# Editing an antibody Fv against a predicted CoA-binding protein

The target is a predicted CoA-binding protein from Clostridiaceae.

Target sequence: MEAKDFLKYKNWVVAGDVLNEMKYAGRIYQKLNRRGYHVAGLHPKEENPSVFKSFQDLEGEDVKYEVLNLVINPTRGLEIVQDAEAYGIKMVLAQPGARSYEIQDFCVKHGMEYVEGCTLVELSY

Starting Fv, numbered sequentially along each chain: VH: QVQLVQSGAEVKKPGASVKVSCKASGYTFTDYNMNWVRQAPGQGLEWMGEIKPKDGKTYYDEKFQGRVTMTRDTSISTAYMELSRLRSDDTAVYYCARFVTGIEEGEAYWGQGTTVTVSS VL: DIQMTQSPSFLSASVGDRVTITCRASQSVLNRLAWYQQKPEKAPKRLIYSNIPDGSGVPSRFSGSGSGTEFTLTISSLQPEDFATYYCQQRGRYTYTFGQGTKLEIK

Here is the predicted structure of the unmutated complex.
């Protein structure tokens, strides 16, 4: 699958600093939302209750999330992807700066689609 | 076709408990969370808590923590809210509601409300 | 928890007027904000979620705008059936919070 193929799924998690509109995570969150996607923000250190800390917190949602968009450093990204696997995420889109062989290898081992791309570019078409 | 039907009005004395039921139909009960909201006479809406019917997990607003218990019976698609140690300021209409979190899900659904009056 | 404050709490207006109701959050709620309409003795009805009207049953004169900490509900030309109380609602990680409400009455 390519990055554009993930856009047909409507339920997304953006992992990163989604509250900062000057950063890619914030920009991605806002653009997905404006385009009609069901978007949750996720960051393990965020205290604002509008952002989830883990996929276990997302179990309280009545929406089953399908796509994980990684917009966070790869060390945190690996932990998040492991958590996402247990939740049942099958699609991982890694932004520049969020990519690693460790994340890719984990995804391949666990039957998850790992794609390197840019969500803002894919939403511009 | 989604319908939430609540139990009838209750009159209670201070210190008593009340248990309100909410029977759901027209959808798969275990697929959506159930919320409870109250409204005192002339006042605004106040969220009390939420239950996940699939596993019974609950989240309560801190104001009601320790006095509210939310349960469900999945065999009859019914949610329950019990409020204990009632006070006169618990006099309100109590609603169950199925909120939706997505844009494509359309509208939220509310029960008809249950009036609970607490007086001596 | 996130606190929601509506303004004004009370508004008197005439049929045909343009009406704006504001909701402010104590912290960013991103776009996770709904607007509800409630008529006396009735359950609330959701009009708008994330600035998008709920389905075909919501008249086009209702619109929502804003993100983060400040949101507005606009009624472009007030109709007799629009006199009601309006609430904003946000969803946090596990909880919902309603604004205190704005009562819209006929002038």
């Amino acid at each position: 699958m390519e990055a554009k193929d993930f856009l047909k799924y409507k339920n997304w998690v953006v992992a990163g600093d989604v509250l900062n509109e000057m950063k890619y995570a914030g920009r991605i969150y806002q653009k997905l939302n404006r385009r009609g996607y069901h978007v949750a923000g996720l960051h393990p250190k965020e205290e604002n209750p509008s952002v989830f800390k883990s996929f276990q917190d997302l179990e309280g949602e009545d929406v089953k999330y399908e796509v994980l968009n990684l917009v966070i450093n790869p060390t945190r990204g690996l932990e998040i992807v492991q958590d996402a696997e247990a939740y049942g995420i099958k699609m991982v889109l890694a932004q520049p700066g969020a990519r690693s062989y460790e994340i890719q290898d984990f995804c391949v081992k666990h039957g998850m689609e790992y794609v390197e791309g840019c969500t803002l570019v894919e939403l511009s078409y | 076709q989604v319908q939430l039907v609540q139990s009838g009005a209750e009159v209670k004395k201070p210190g008593a408990s009340v248990k309100v039921s909410c029977k759901a139909s027209g959808y798969t009960f275990t697929d959506y969370n159930m919320n409870w909201v109250r409204q005192a006479p002339g006042q605004g809406l106040e969220w009390m808590g939420e239950i996940k019917p699939k596993d019974g997990k609950t989240y309560y607003d801190e104001k009601f923590q320790g006095r509210v218990t939310m349960t469900r019976d999945t065999s009859i698609s019914t949610a329950y809210m019990e409020l204990s140690r009632l006070r006169s300021d618990d006099t309100a209409v109590y609603y169950c509601a199925r909120f939706v979190t997505g844009i494509e899900e359309g509208e939220a659904y509310w029960g008809q409300g249950t009036t609970v009056t607490v007086s001596s | 928890d996130i606190q929601m404050t509506q303004s004004p709490s009370f508004l008197s207006a005439s049929v045909g007027d343009r009406v704006t109701i504001t909701c402010r959050a104590s912290q960013s709620v991103l776009n996770r904000l709904a607007w509800y309409q409630q008529k006396p003795e009735k359950a609330p009805k959701r009009l708008i979620y994330s600035n998008i009207p709920d389905g075909s049953g919501v008249p086009s004169r209702f619109s929502g705008s804003g993100s983060g900490t400040e949101f507005t509900l606009t009624i472009s030309s007030l109709q007799p059936e629009d006199f009601a109380t309006y609430y904003c609602q946000q969803r946090g990680r596990y909880t919902y919070t309603f604004g205190q409400g704005t009562k819209l009455e006929i002038k």

Every structure and outcome here is computed, not measured.

## Design 1: light Leu30 to Phe, light Gly92 to Ser

Problem: Do these edits improve complementarity with the target?

Solution: No, predicted binding worsens greatly, and the start remains the incumbent. In CDR-L1, Leu30 rests against target Val18, Leu19 and Tyr29, while Gly92 in CDR-L3 grazes target Pro49, Ser50 and Phe52. The variant cannot be placed reliably. Either larger side chain might crowd the interface, but their effects cannot be separated.

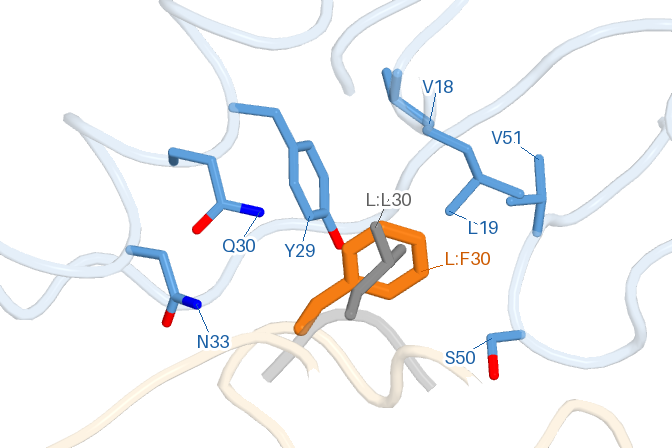
Light Leu30 (gray) to Phe (orange), with target residues including Val18, Leu19 and Tyr29 in blue. Only one of the repeated predictions is pictured each time, with dashes for its possible hydrogen bonds; only those that persist from model to model count as bonds in the text.

## Design 2: light Ser50 to His

Problem: Would the antibody bind better or worse after this CDR-L2 edit?

Solution: Neither, predicted binding is similar, so the incumbent stays. Serine hydrogen-bonds to target Asn33, whereas histidine only brushes that residue and target His38. New packing between heavy Tyr32 and target Asp62 may offset the lost bond.

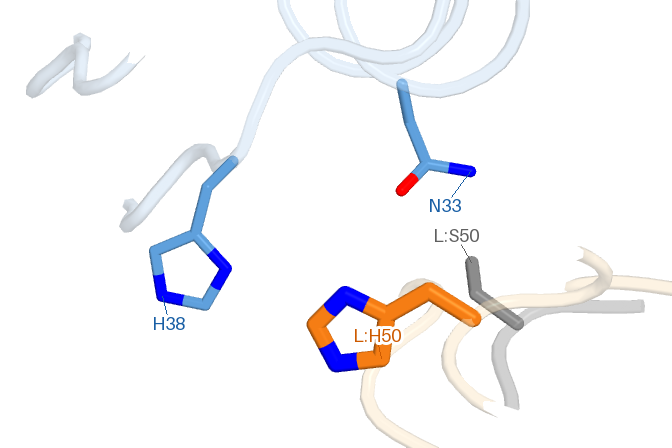
Light Ser50 to His, with target Asn33 and His38.

## Design 3: heavy Gly102 to Ala

Problem: Alanine here in CDR-H3: good idea or bad idea for binding?

Solution: Neither, really. Modelled binding holds steady, and the edit is set aside. Glycine skims target His38, while alanine makes a backbone hydrogen bond to target Asp62. Heavy Tyr32, Val100 and Thr101 also gain contacts with that aspartate. However, hydrogen bonds vanish between heavy Asn33 and target Gly60, and between light Asn31 and target Gln30, so gains and losses may cancel.

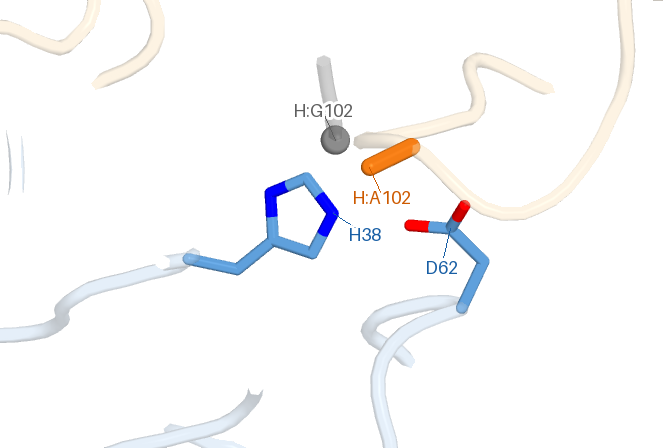
Heavy Gly102 to Ala, with target His38 and Asp62.

## Design 4: light Ile52 to Arg

Problem: What is this CDR-L2 edit likely to do to binding?

Solution: It is predicted to enhance it, and this design becomes the incumbent. Isoleucine has no stable contact, but arginine hydrogen-bonds to target Asn33, including its backbone. A long, flexible hydrogen-bond donor plausibly reaches polar groups that isoleucine cannot use.

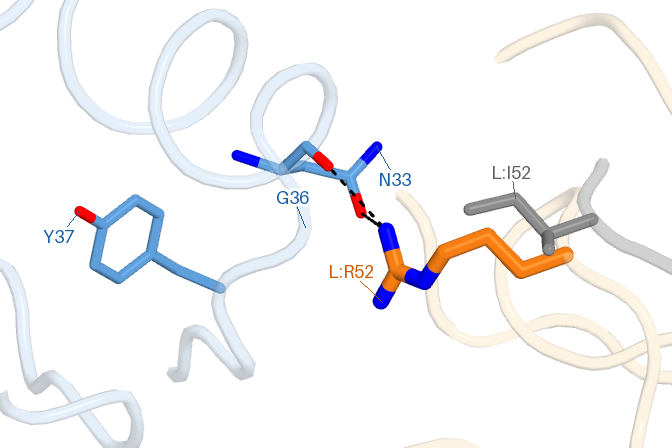
Light Ile52 to Arg, with target Asn33, Gly36 and Tyr37.

## Design 5: light Gly92 to Phe

Problem: Does phenylalanine here in CDR-L3 improve the fit to the target?

Solution: No, computed binding worsens sharply, and glycine stays. Glycine lightly touches target Pro49 and Ser50, and the variant has no dependable bound arrangement. The loop probably lies too close to the target for a ring, or needs a backbone shape that favors glycine.

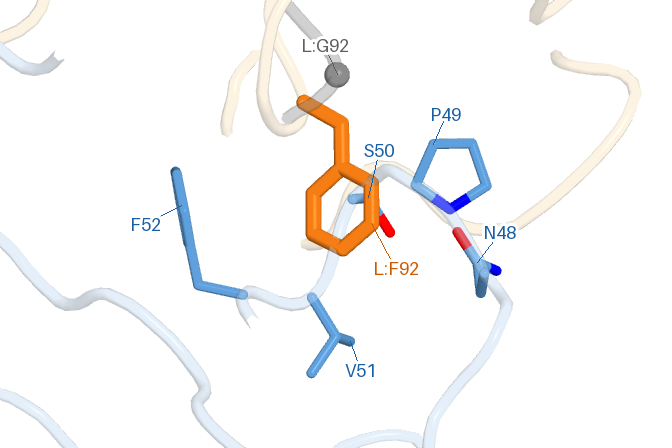
Light Gly92 to Phe, laid onto the earlier design's pose, with target Pro49, Ser50 and Phe52.

## Design 6: heavy Thr101 to Asp, heavy Ile103 to Thr

Problem: Would binding be better or worse after these CDR-H3 edits?

Solution: Neither, it is expected to be similar, and both edits are dropped. In the incumbent, both residues make only glancing contacts, including with target His38. The aspartate sits near the like charge of target Asp62, and the new threonine finds no lasting partner. Heavy Asn33 gains a backbone hydrogen bond to target Asp62, perhaps compensating.

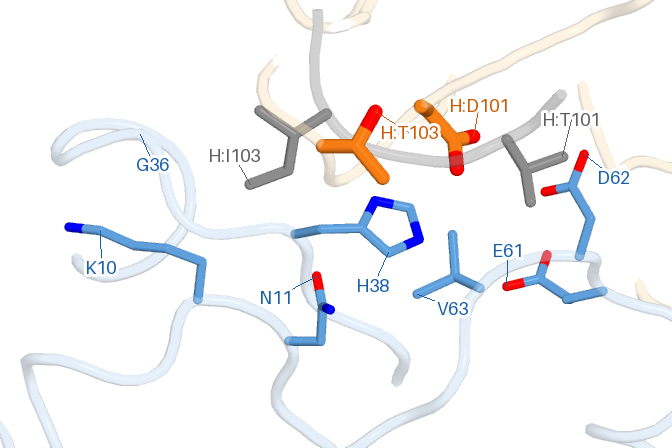
Heavy Thr101 to Asp and Ile103 to Thr, with target Gly36, His38 and Asp62.

## Design 7: heavy Glu105 to Tyr, light Arg91 to Lys

Problem: One edit in each CDR3: good idea or bad idea?

Solution: Good idea, predicted affinity rises, and both edits join the incumbent. Glutamate has no steady partner, whereas tyrosine hydrogen-bonds to target Asn11 and lies against it and target Val63. Lysine preserves arginine's salt bridge to target Glu61. Light Ser50 also gains a hydrogen bond to target Asn33, and light Arg93 one to the backbone of target Glu46. The ring's packing is a plausible contributor, but neither edit is tested alone.

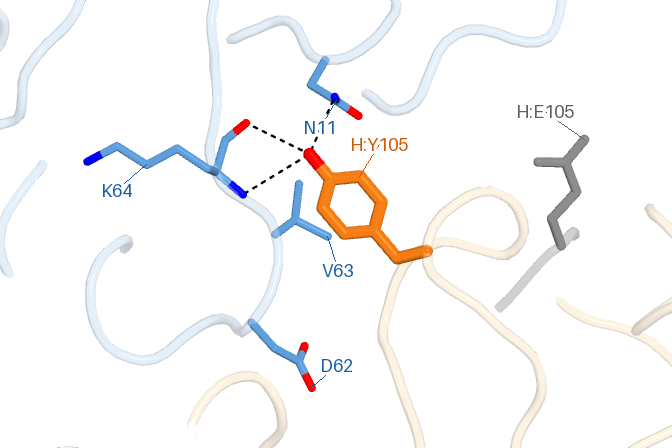
Heavy Glu105 to Tyr, with the old binder laid onto the new pose beside target Asn11 and Val63.

## Design 8: light Tyr49 to Pro

Problem: What is this framework edit likely to do to binding?

Solution: Diminish it, by prediction, so tyrosine is kept. Tyrosine only grazes target His38, and proline makes no stable contact. Heavy Tyr105 also loses its hold on target Asn11 and Val63, suggesting that light Tyr49 helps position CDR-H3.

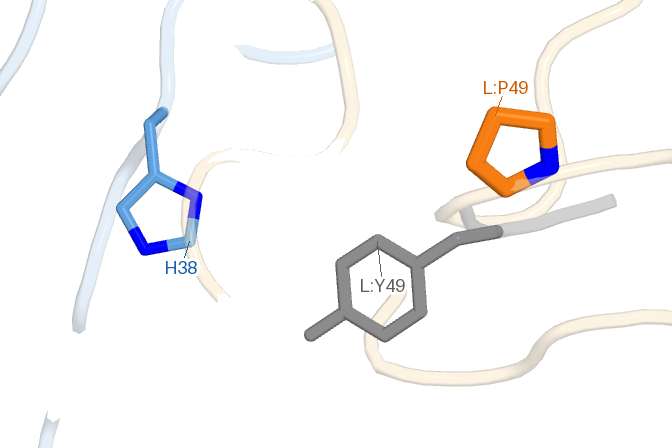
Light Tyr49 to Pro, with target His38.

## Design 9: heavy Tyr105 to Trp, light Asn31 to Phe

Problem: Do these edits improve complementarity at the interface?

Solution: Yes, modelled binding improves, giving a new incumbent. Tryptophan gives up tyrosine's contacts with target Asn11 but spreads across target Asp62, Val63 and Lys64. In CDR-L1, asparagine rests on target Asn33, while phenylalanine also covers target Tyr29 and Gln30. Heavy Ile103 gains contacts with target Lys10, Asn11 and His38, although light Ser50 loses its hydrogen bond. Broader packing may outweigh the lost bonds, with each edit's share unknown.

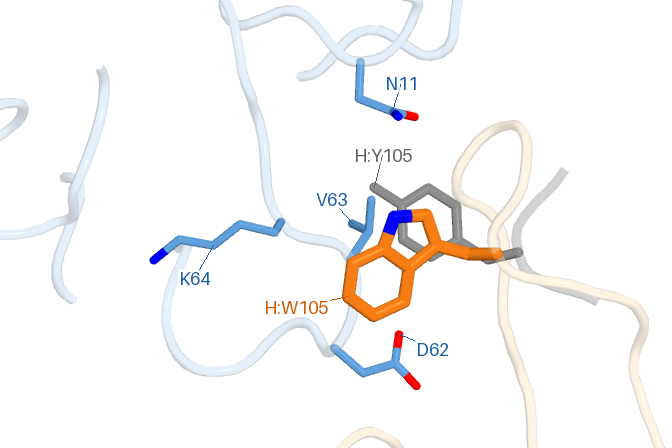
Heavy Tyr105 to Trp, with target Asn11, Asp62, Val63 and Lys64.

## Design 10: heavy Tyr59 to Asp, light Arg52 to His

Problem: Would the antibody bind better or worse after these CDR2 edits?

Solution: Worse, the prediction suggests, so the incumbent stands. Aspartate loses tyrosine's faint contact with target Gly60 and may be repelled by that acidic region. Histidine trades arginine's packing against target Gly36 for a hydrogen bond to the backbone of target Asn33. Heavy Lys52 and Thr101 lose hydrogen bonds to target Glu59 and His38, respectively. Either edit could be responsible.

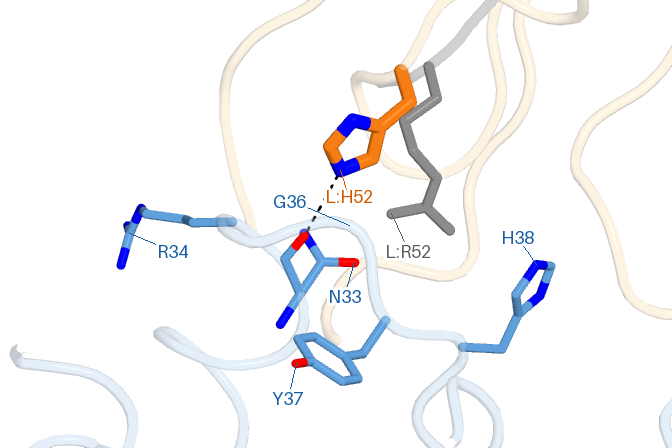
Light Arg52 to His, with target Asn33 and Gly36.

## Design 11: heavy Thr101 to His

Problem: Histidine here in CDR-H3: good idea or bad idea?

Solution: Bad idea; computed binding drops, and threonine stays. Histidine keeps the backbone hydrogen bond to target His38 and adds packing against it and target Glu61. Yet heavy Ile103 loses its contacts with target Lys10, Asn11 and His38. The ring may gain its place at that neighbor's expense.

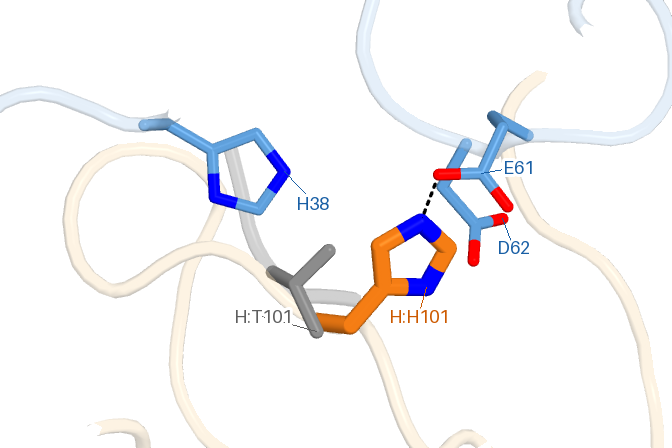
Heavy Thr101 to His, with target His38, Glu61 and Asp62.

## Design 12: heavy Trp105 to Pro

Problem: What is proline here likely to do to binding?

Solution: It is expected to weaken it, so tryptophan remains. Packing against target Asp62, Val63 and Lys64 disappears, as does the backbone hydrogen bond from heavy Ile103 to target Asn11. Proline offers much less surface and may also reshape CDR-H3.

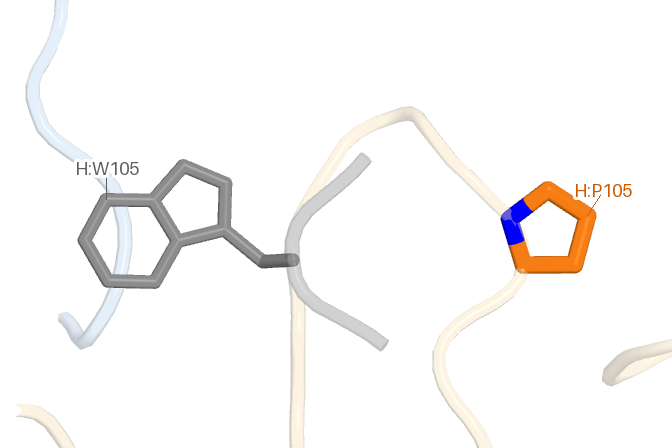
Heavy Trp105 to Pro, with the old binder laid onto the new pose and no target residue close enough to draw.

## Design 13: heavy Asp31 to Tyr, light Arg52 to Tyr

Problem: Do these tyrosines improve the fit to the target?

Solution: No, predicted binding worsens, and neither is kept. Heavy position 31, in CDR-H1, only brushes target Asp62 either way. Light Tyr52 retains packing against target Gly36 and adds hydrogen bonds to the target backbone at Arg34 and Gly36. Heavy Ile103 again loses its contacts, which may outweigh the gains, though the loss cannot be assigned to one edit.

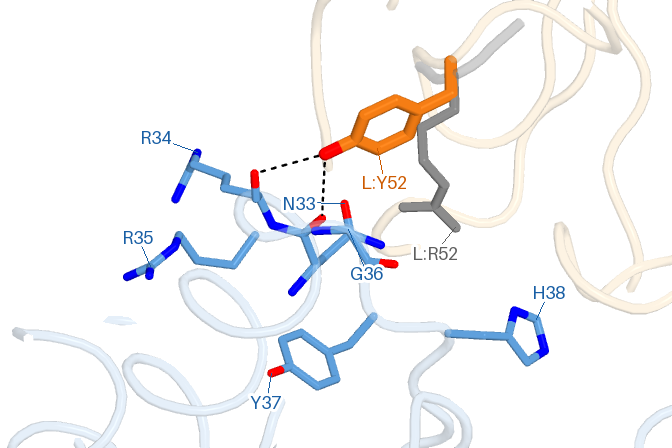
Light Arg52 to Tyr, with target Asn33, Arg34 and Gly36.

## Design 14: light Leu30 to Ile

Problem: Would binding be better or worse after this CDR-L1 edit?

Solution: Far worse, as modelled, so leucine stays. Isoleucine still rests against target Leu19 and Tyr29 and adds a backbone hydrogen bond to the latter. Heavy Ile103 loses contacts with target Asn11 and His38. Branching nearer the backbone may shift the antibody's seating, but the contacts do not explain so large a drop.

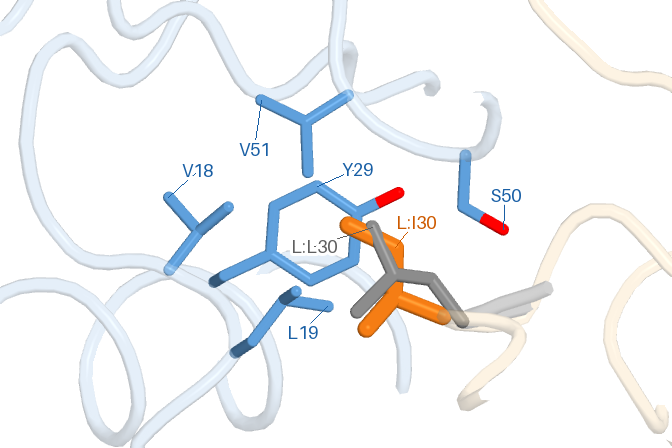
Light Leu30 to Ile, with target Val18, Leu19 and Tyr29.

## The final design

Design 9 ranks best, with predicted binding far better than the start. It carries heavy Glu105 to Trp, light Asn31 to Phe, light Ile52 to Arg and light Arg91 to Lys.

Final sequence: VH: QVQLVQSGAEVKKPGASVKVSCKASGYTFTDYNMNWVRQAPGQGLEWMGEIKPKDGKTYYDEKFQGRVTMTRDTSISTAYMELSRLRSDDTAVYYCARFVTGIEWGEAYWGQGTTVTVSS VL: DIQMTQSPSFLSASVGDRVTITCRASQSVLFRLAWYQQKPEKAPKRLIYSNRPDGSGVPSRFSGSGSGTEFTLTISSLQPEDFATYYCQQKGRYTYTFGQGTKLEIK

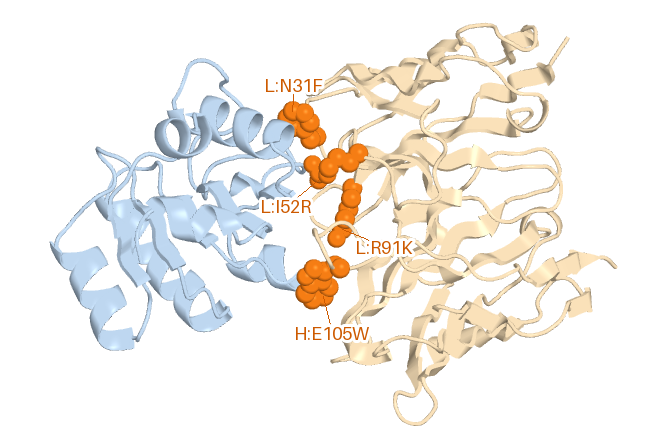
The final complex, with the target pale blue, the binder pale orange and side chains that differ from the start as orange spheres.

## What this target wants from a binder

The predictions favor broad aromatic packing, introduced as a pair: heavy Trp105 across target Asp62, Val63 and Lys64, and light Phe31 on the target helix bearing Tyr29, Gln30 and Asn33. They also favor leucine at light 30, glycine at light 92 and arginine at light 52.

The target's acidic stretch is met by basic and polar partners. Light Arg32 and Lys91 form salt bridges with target Glu61, while heavy Asn33 and Lys52 hydrogen-bond to the nearby target backbone. Light Arg93 grips the target loop around Pro49. Of these positions, only light 91 is varied, so the others' importance is inferred from contacts.

The predictions disfavor bulk at light 92, isoleucine at light 30, histidine at heavy 101, and proline at light 49 or heavy 105. Added local contacts repeatedly fail to improve predicted binding when heavy Ile103 loses its hold, so judge each edit across the whole interface.